Interviewer: How does a binder grip a site that mixes exposed loop backbone, charged side chains and a partly hydrophobic helix? That is the problem posed by the COG1399 protein, clustered with ribosomal protein L32p, from Microbacteriaceae.

The target is: MTTSPYAVNVASMINRPGTMRELELDLVVPERIGEGLIYFDKGAELEVDLRLETLVDGILATAQVSGTFTGECSRCLDPLERPWTGSITELYSYLPDESVEYLVADESVDLEGPIRDVVVADLPFAPLCKPDCLGLDPKTGEKLTEPLPETDDEIDPRWAKLQGLLEDS

The starting 74-residue minibinder is: GPHFSEKFQEAILKNAKNMQKIFNKYIKKLREAKSLKEKKKILKEYFKELYEKYGPPGIYAVYGYLDELLEVLQ

Backbone model:
């Protein structure tokens, strides 16, 4: 039986306001985070510098999370890696309430939700290998080193109508 | 459609969901626009964003949306 890599046992802290712990965690991502061209894949390593503080009504988790995104350039599909760091501040409450998102459960705080949320929020929508990547040649599939010359092979009448609208000011 | 290399087609396909999100943003703006002048400005912004994010695959992906774009431009 495998234990969630995101769960941190807090049994020693429960109902002891003013208790504080600092932890350094090395997590292996069990399932990919991200649906686009860049993500943390299964097996990716995250470093979590975690601070836990016991409050009256729960445990406050403050963390810095670091790792390296992997994926592909949106313009040219070259493989790329991007170092990343994110921050979490979340209260894990002892009791459920309509306003409470996270609970202490099984004497633990589970960091999966907050980590997934900050990663997804920070994933680049269109990652680039470099800011001035020109993309791919449509016919050869090779990475462009200079902008494409003007093409003359577009004969679609719908396209011509749209271009006519764009050219009028 | 036009004959594209396999890698170019792959770039279009891998970005397809995100390009559809961009299209949905701009088609909504086009439907809310009150003048042709405003619609032309929105179209220019749409093409600029596609090129900035995707290069040539972004521009060529517009072929999949031509009927809808022309419909809202009346």
């Amino acid at each position: 039986m495998t234990t969630s890599p995101y769960a941190v046992n807090v049994a020693s802290m429960i109902n002891r306001p003013g208790t504080m712990r600092e932890l350094e965690l090395d997590l292996v991502v069990p399932e990919r985070i991200g649906e686009g061209l860049i993500y943390f894949d299964k097996g990716a390593e995250l470093e979590v510098d975690l601070r836990l503080e016991t409050l009256v009504d729960g445990i406050l988790a403050t963390a810095q999370v670091s790792g390296t995104f992997t994926g592909e350039c949106s313009r040219c599909l070259d493989p790329l890696e991007r170092p990343w760091t994110g921050s979490i501040t979340e209260l894990y409450s002892y009791l459920p309430d309509e306003s409470v998102e996270y609970l202490v459960a099984d004497e633990s705080v589970d960091l999966e939700g907050p980590i997934r949320d900050v990663v997804v929020a920070d994933l680049p929508f269109a990652p680039l290998c470099k800011p001035d990547c020109l993309g791919l040649d449509p016919k050869t599939g090779e990475k462009l080193t200079e902008p494409l010359p003007e093409t003359d092979d577009e004969i679609d009448p719908r396209w011509a109508k749209l271009q006519g609208l764009l050219e009028d000011s | 459609g036009p004959h594209f290399s396999e890698k170019f087609q792959e770039a279009i396909l891998k970005n397809a969901k995100n390009m559809q999100k961009i299209f949905n943003k701009y088609i909504k703006k086009l439907r809310e626009a009150k003048s042709l002048k405003e619609k032309k400005k929105i179209l220019k912004e749409y093409f600029k964003e596609l090129y900035e994010k995707y290069g040539p695959p972004g521009i060529y992906a517009v072929y999949g949306y031509l009927d809808e774009l022309l419909e809202v431009l009346q």

Designer: Each mutant alters the parent sequence, meaning the best binder so far, and is compared with it. All structures and binding changes here are computational predictions, not measurements.

Interviewer: Does L66H, in binder helix 3, reduce affinity?

Designer: No, predicted affinity stays about the same, so the parent sequence stands. Leu66 rests against the target's Arg158 and Trp159. Histidine exchanges Trp159 for target Leu162 and hydrogen-bonds to the Arg158 backbone, but other binder contacts with Leu162 and Arg158 disappear, perhaps cancelling the gain.

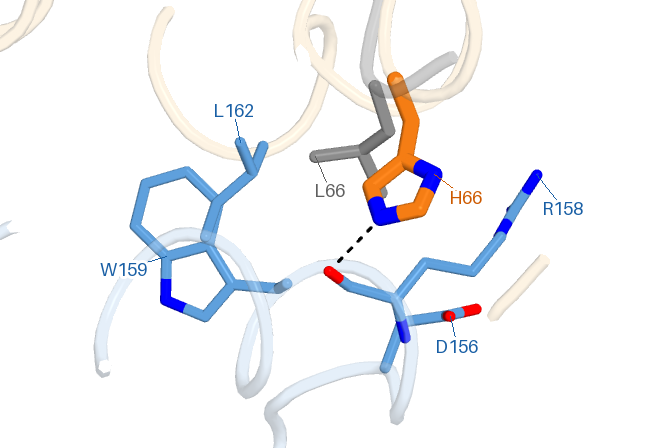
L66H, with the old side chain gray, the new one orange, and target Asp156, Arg158, Trp159 and Leu162 blue. These views use one predicted model apiece and draw its polar contacts as dashes; only those that persist from model to model count as bonds in the text.

Interviewer: Would Y54F, in helix 2, be expected to raise or lower binding?

Designer: Raise it, most likely, and this mutant becomes the parent sequence. Tyr54 lies against target Ser74, whereas phenylalanine only grazes that region. The contacts don't explain the gain, though removing the hydroxyl may spare the cost of burying a polar group.

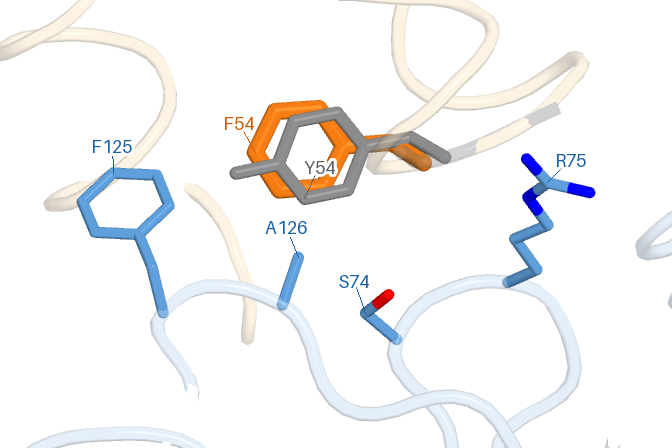
Y54F beside target Ser74, Arg75, Phe125 and Ala126.

Interviewer: What happens when helix 3 carries D67L?

Designer: Predicted binding stays level, and the substitution is not kept. A salt bridge to target Arg158 gives way to simple packing against it, suggesting that the charge pair is dispensable.

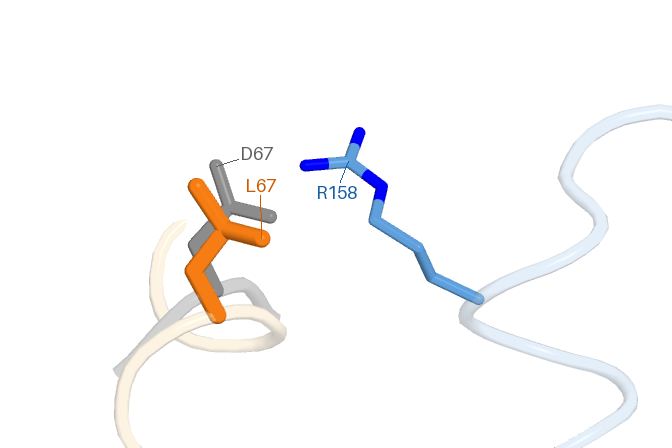
D67L beside target Arg158.

Interviewer: Would D67E make a stronger or weaker candidate?

Designer: Neither; it seems equivalent in the predictions, so Asp67 stays. Glutamate is one carbon longer but forms the same salt bridge with target Arg158.

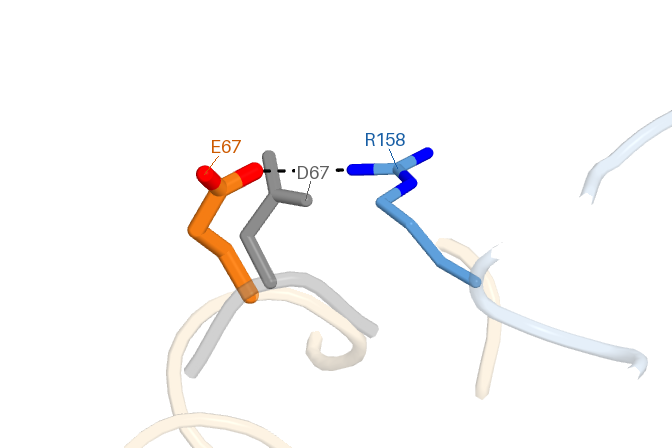
D67E with target Arg158.

Interviewer: True or false: K37E in helix 2, with L69F in helix 3, would favor binding.

Designer: False; computed binding is essentially unaffected, and neither is kept. Position 37 goes from no steady contact to brushing target Ser169. Phe69 leans on target Leu162, which Leu69 hardly reaches, but binder Leu43 loses its hold on that residue.

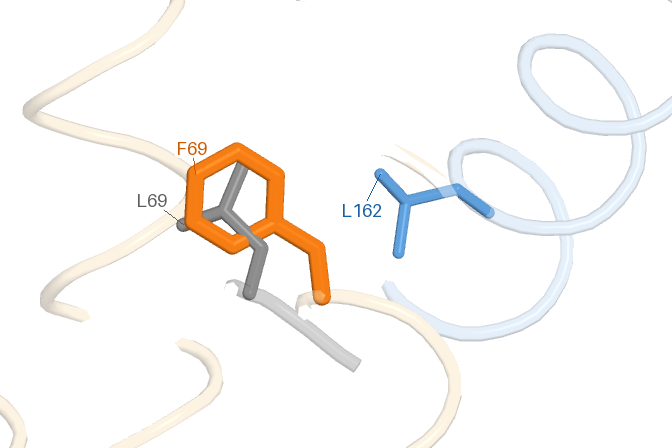
L69F beside target Leu162.

Interviewer: Does pairing K21E in helix 1 with K53L in helix 2 reduce affinity?

Designer: No, it raises predicted affinity, and both enter the parent sequence. Position 21 loses a faint contact with target Phe125. Like the lysine, Leu53 touches Phe125 and hydrogen-bonds through its backbone to target Ser74. It gives up target Ala126 but adds a backbone-to-backbone hydrogen bond with target Arg75, which the backbone of binder Tyr51 now engages too. Leucine may seat this stretch better, though the two substitutions' effects cannot be separated.

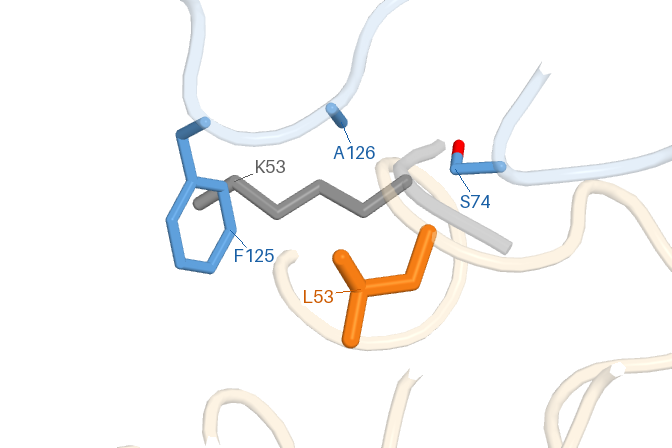
K53L among target Ser74, Phe125 and Ala126.

Interviewer: Would P56V, in the loop between helices 2 and 3, raise or lower binding?

Designer: Lower it sharply, by prediction, so proline stays. Pro56 nestles against the target's Leu134 and Pro147, while valine finds no steady partner. Binder Leu53 also loses its hydrogen bonds, suggesting that proline's rigid ring positions the neighboring backbone.

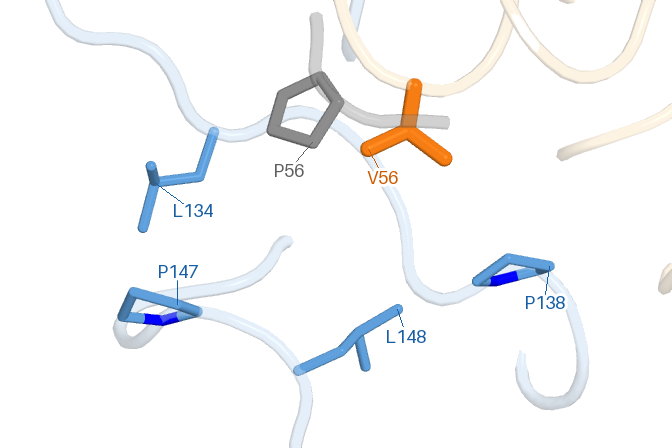
P56V with target Leu134, Pro138, Pro147 and Leu148.

Interviewer: What happens with L43N and L53E, both in helix 2?

Designer: Modelled binding deteriorates greatly, and both are dropped. Asn43 retains target Leu166 but loses Leu162. Glu53 loses the packing against target Phe125 and the hydrogen bonds to Ser74 and Arg75. Each puts a polar group where leucine meets a hydrophobic surface, so either could be responsible.

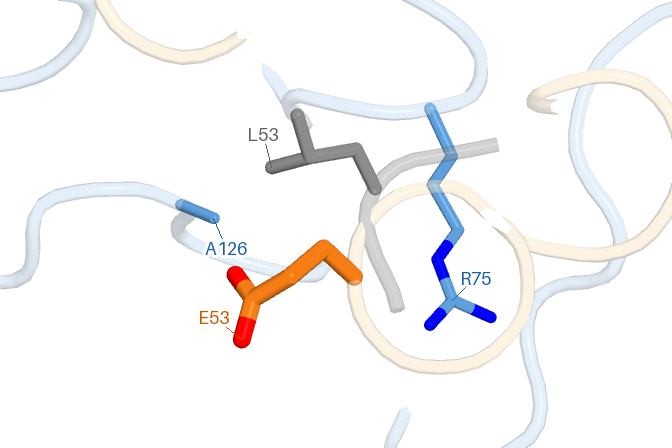
L53E near target Arg75 and Ala126, with the old binder laid onto the new pose.

Interviewer: Would K14R in helix 1, plus L53M, make a stronger or weaker candidate?

Designer: Much weaker, the predictions suggest, so neither is kept. Arg14 preserves the salt bridge to target Glu72 and adds contacts with target Leu37 and Leu77. Met53 still reaches target Ser74 and Phe125 but loses the backbone bond to Arg75. Hydrophobicity alone may not suffice at 53, although the arginine could also be at fault.

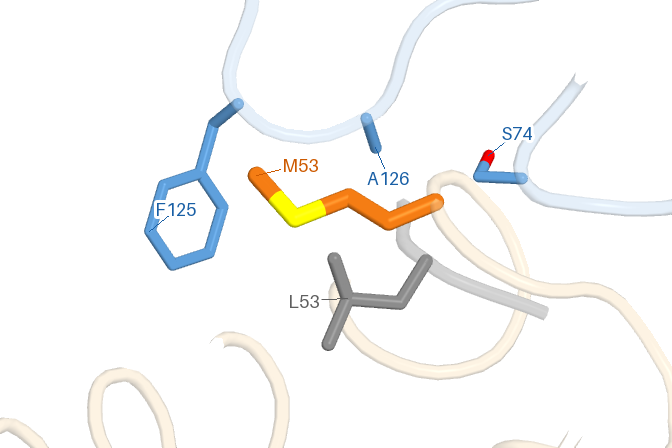
L53M among target Ser74, Phe125 and Ala126.

Interviewer: True or false: S5D in the opening loop, with Q74Y at the binder's C-terminus, would favor binding.

Designer: False; the pair is predicted to disfavor it strongly and is discarded. Ser5's hydroxyl hydrogen-bonds to the backbone of target Pro138 and Gly141. Aspartate cannot donate such bonds and keeps only the main-chain one to Pro138. Tyr74, unlike glutamine, settles against target Lys161 and Leu165. The missing hydroxyl is a plausible cause, but it isn't isolated.

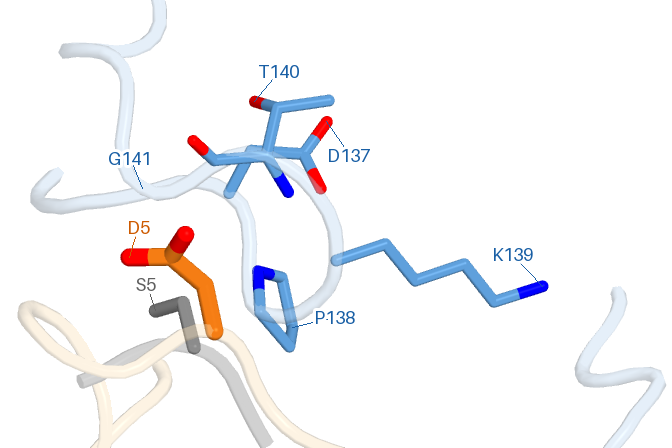
S5D beside target Asp137 through Gly141.

Interviewer: Does L53E, with Y60F in helix 3, reduce affinity?

Designer: Yes, predicted affinity falls, and the parent sequence stands. Glu53 touches target Phe125 here but again lacks the bonds to Ser74 and Arg75. Tyr60 contacts the target's Pro138, Leu148, Ile155 and Trp159, whereas Phe60 meets Arg75 instead. The binder appears to shift, and either substitution might drive that.

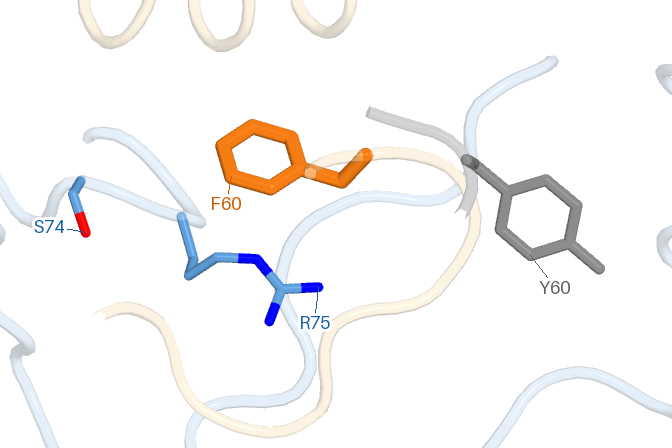
Y60F near target Ser74 and Arg75, with the old binder laid onto the new pose.

Interviewer: Would E10K, in helix 1, be expected to raise or lower binding?

Designer: Neither; expected binding is about unchanged, so Glu10 stays. Lysine removes a close like-charge pairing with target Glu72 and still rests on target Leu77. Perhaps water already screens that repulsion.

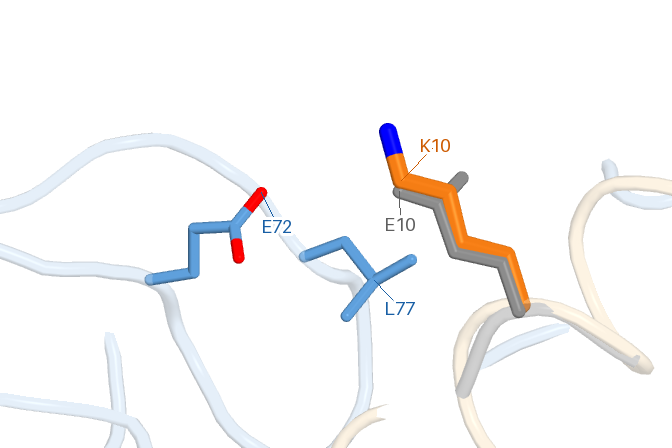
E10K beside target Glu72 and Leu77.

Interviewer: What happens with G55I, in the loop after helix 2?

Designer: Computed binding deteriorates severely, so glycine remains. Gly55 only skims the target's Arg75 and Leu134, and isoleucine makes no lasting contact. Binder Glu52 and Leu53 lose their backbone bonds to Arg75, though Phe54 gains one. The turn may need a shape that a bulky, beta-branched residue resists.

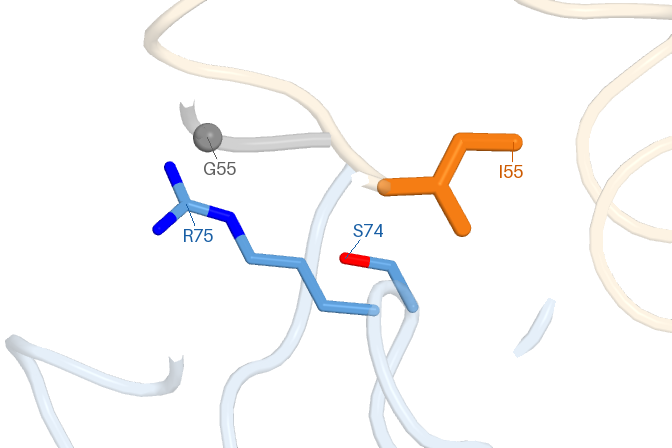
G55I near target Ser74 and Arg75, with the old binder laid onto the new pose.

Interviewer: Would D67N make a stronger or weaker candidate?

Designer: Neither; it is predicted to be equivalent and is not adopted. A neutral hydrogen bond replaces the salt bridge to target Arg158, again suggesting that charge matters little here.

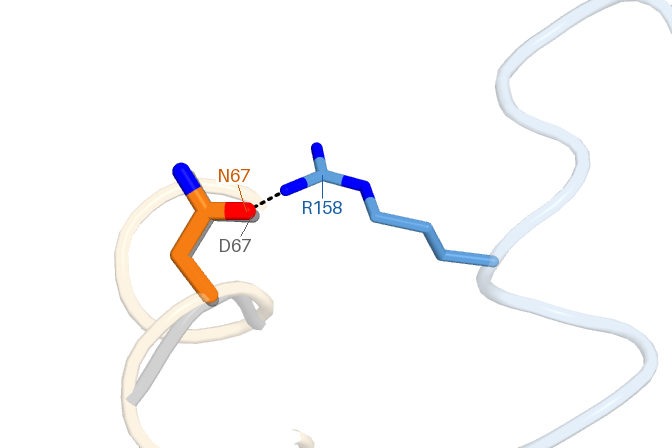
D67N next to target Arg158.

Interviewer: True or false: L36K, in helix 2, would favor binding.

Designer: False; modelled binding hardly changes, and leucine stays. Neither side chain makes steady contact with the target, which probably explains it.

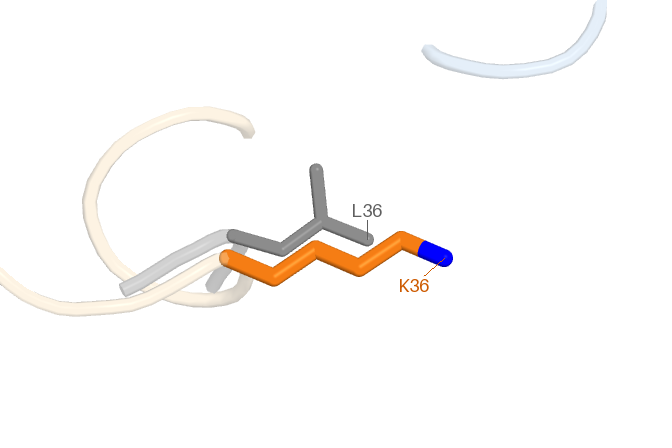
L36K, with no target residue close enough to be drawn.

Interviewer: Which design comes out best overall?

Designer: The one carrying K21E, K53L and Y54F, which is predicted to bind far better than the start.

Its sequence is: GPHFSEKFQEAILKNAKNMQEIFNKYIKKLREAKSLKEKKKILKEYFKELYELFGPPGIYAVYGYLDELLEVLQ

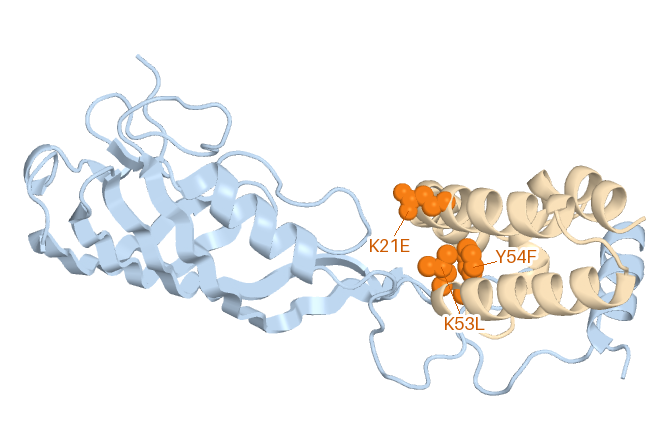
The final complex, with the target pale blue, the binder pale orange and the side chains that differ from the start as orange spheres.

Interviewer: What does this target want from a binder?

Designer: The predictions favor a binder backbone at positions 51 to 53 that hydrogen-bonds to the target's Ser74 and Arg75. That goes with leucine at 53 against target Phe125, alongside Glu21, and with phenylalanine at 54, glycine at 55 and proline at 56.

Around that center, the modelled interface uses binder Ser5 as a hydrogen-bond donor and Lys14 as a partner for target Glu72. Binder Leu43 and Phe47 cover target Leu162 and Leu166, while binder Tyr60, Tyr63 and Leu66 meet target Trp159. These roles rest mainly on contacts and paired substitutions.

The predictions argue against branched residues at 55 and 56 and, less conclusively, against glutamate or methionine at 53, asparagine at 43 and aspartate at 5. Altering charge at 10, 36 or 67 makes little difference, so they favor preserving the backbone fit over tuning those charges.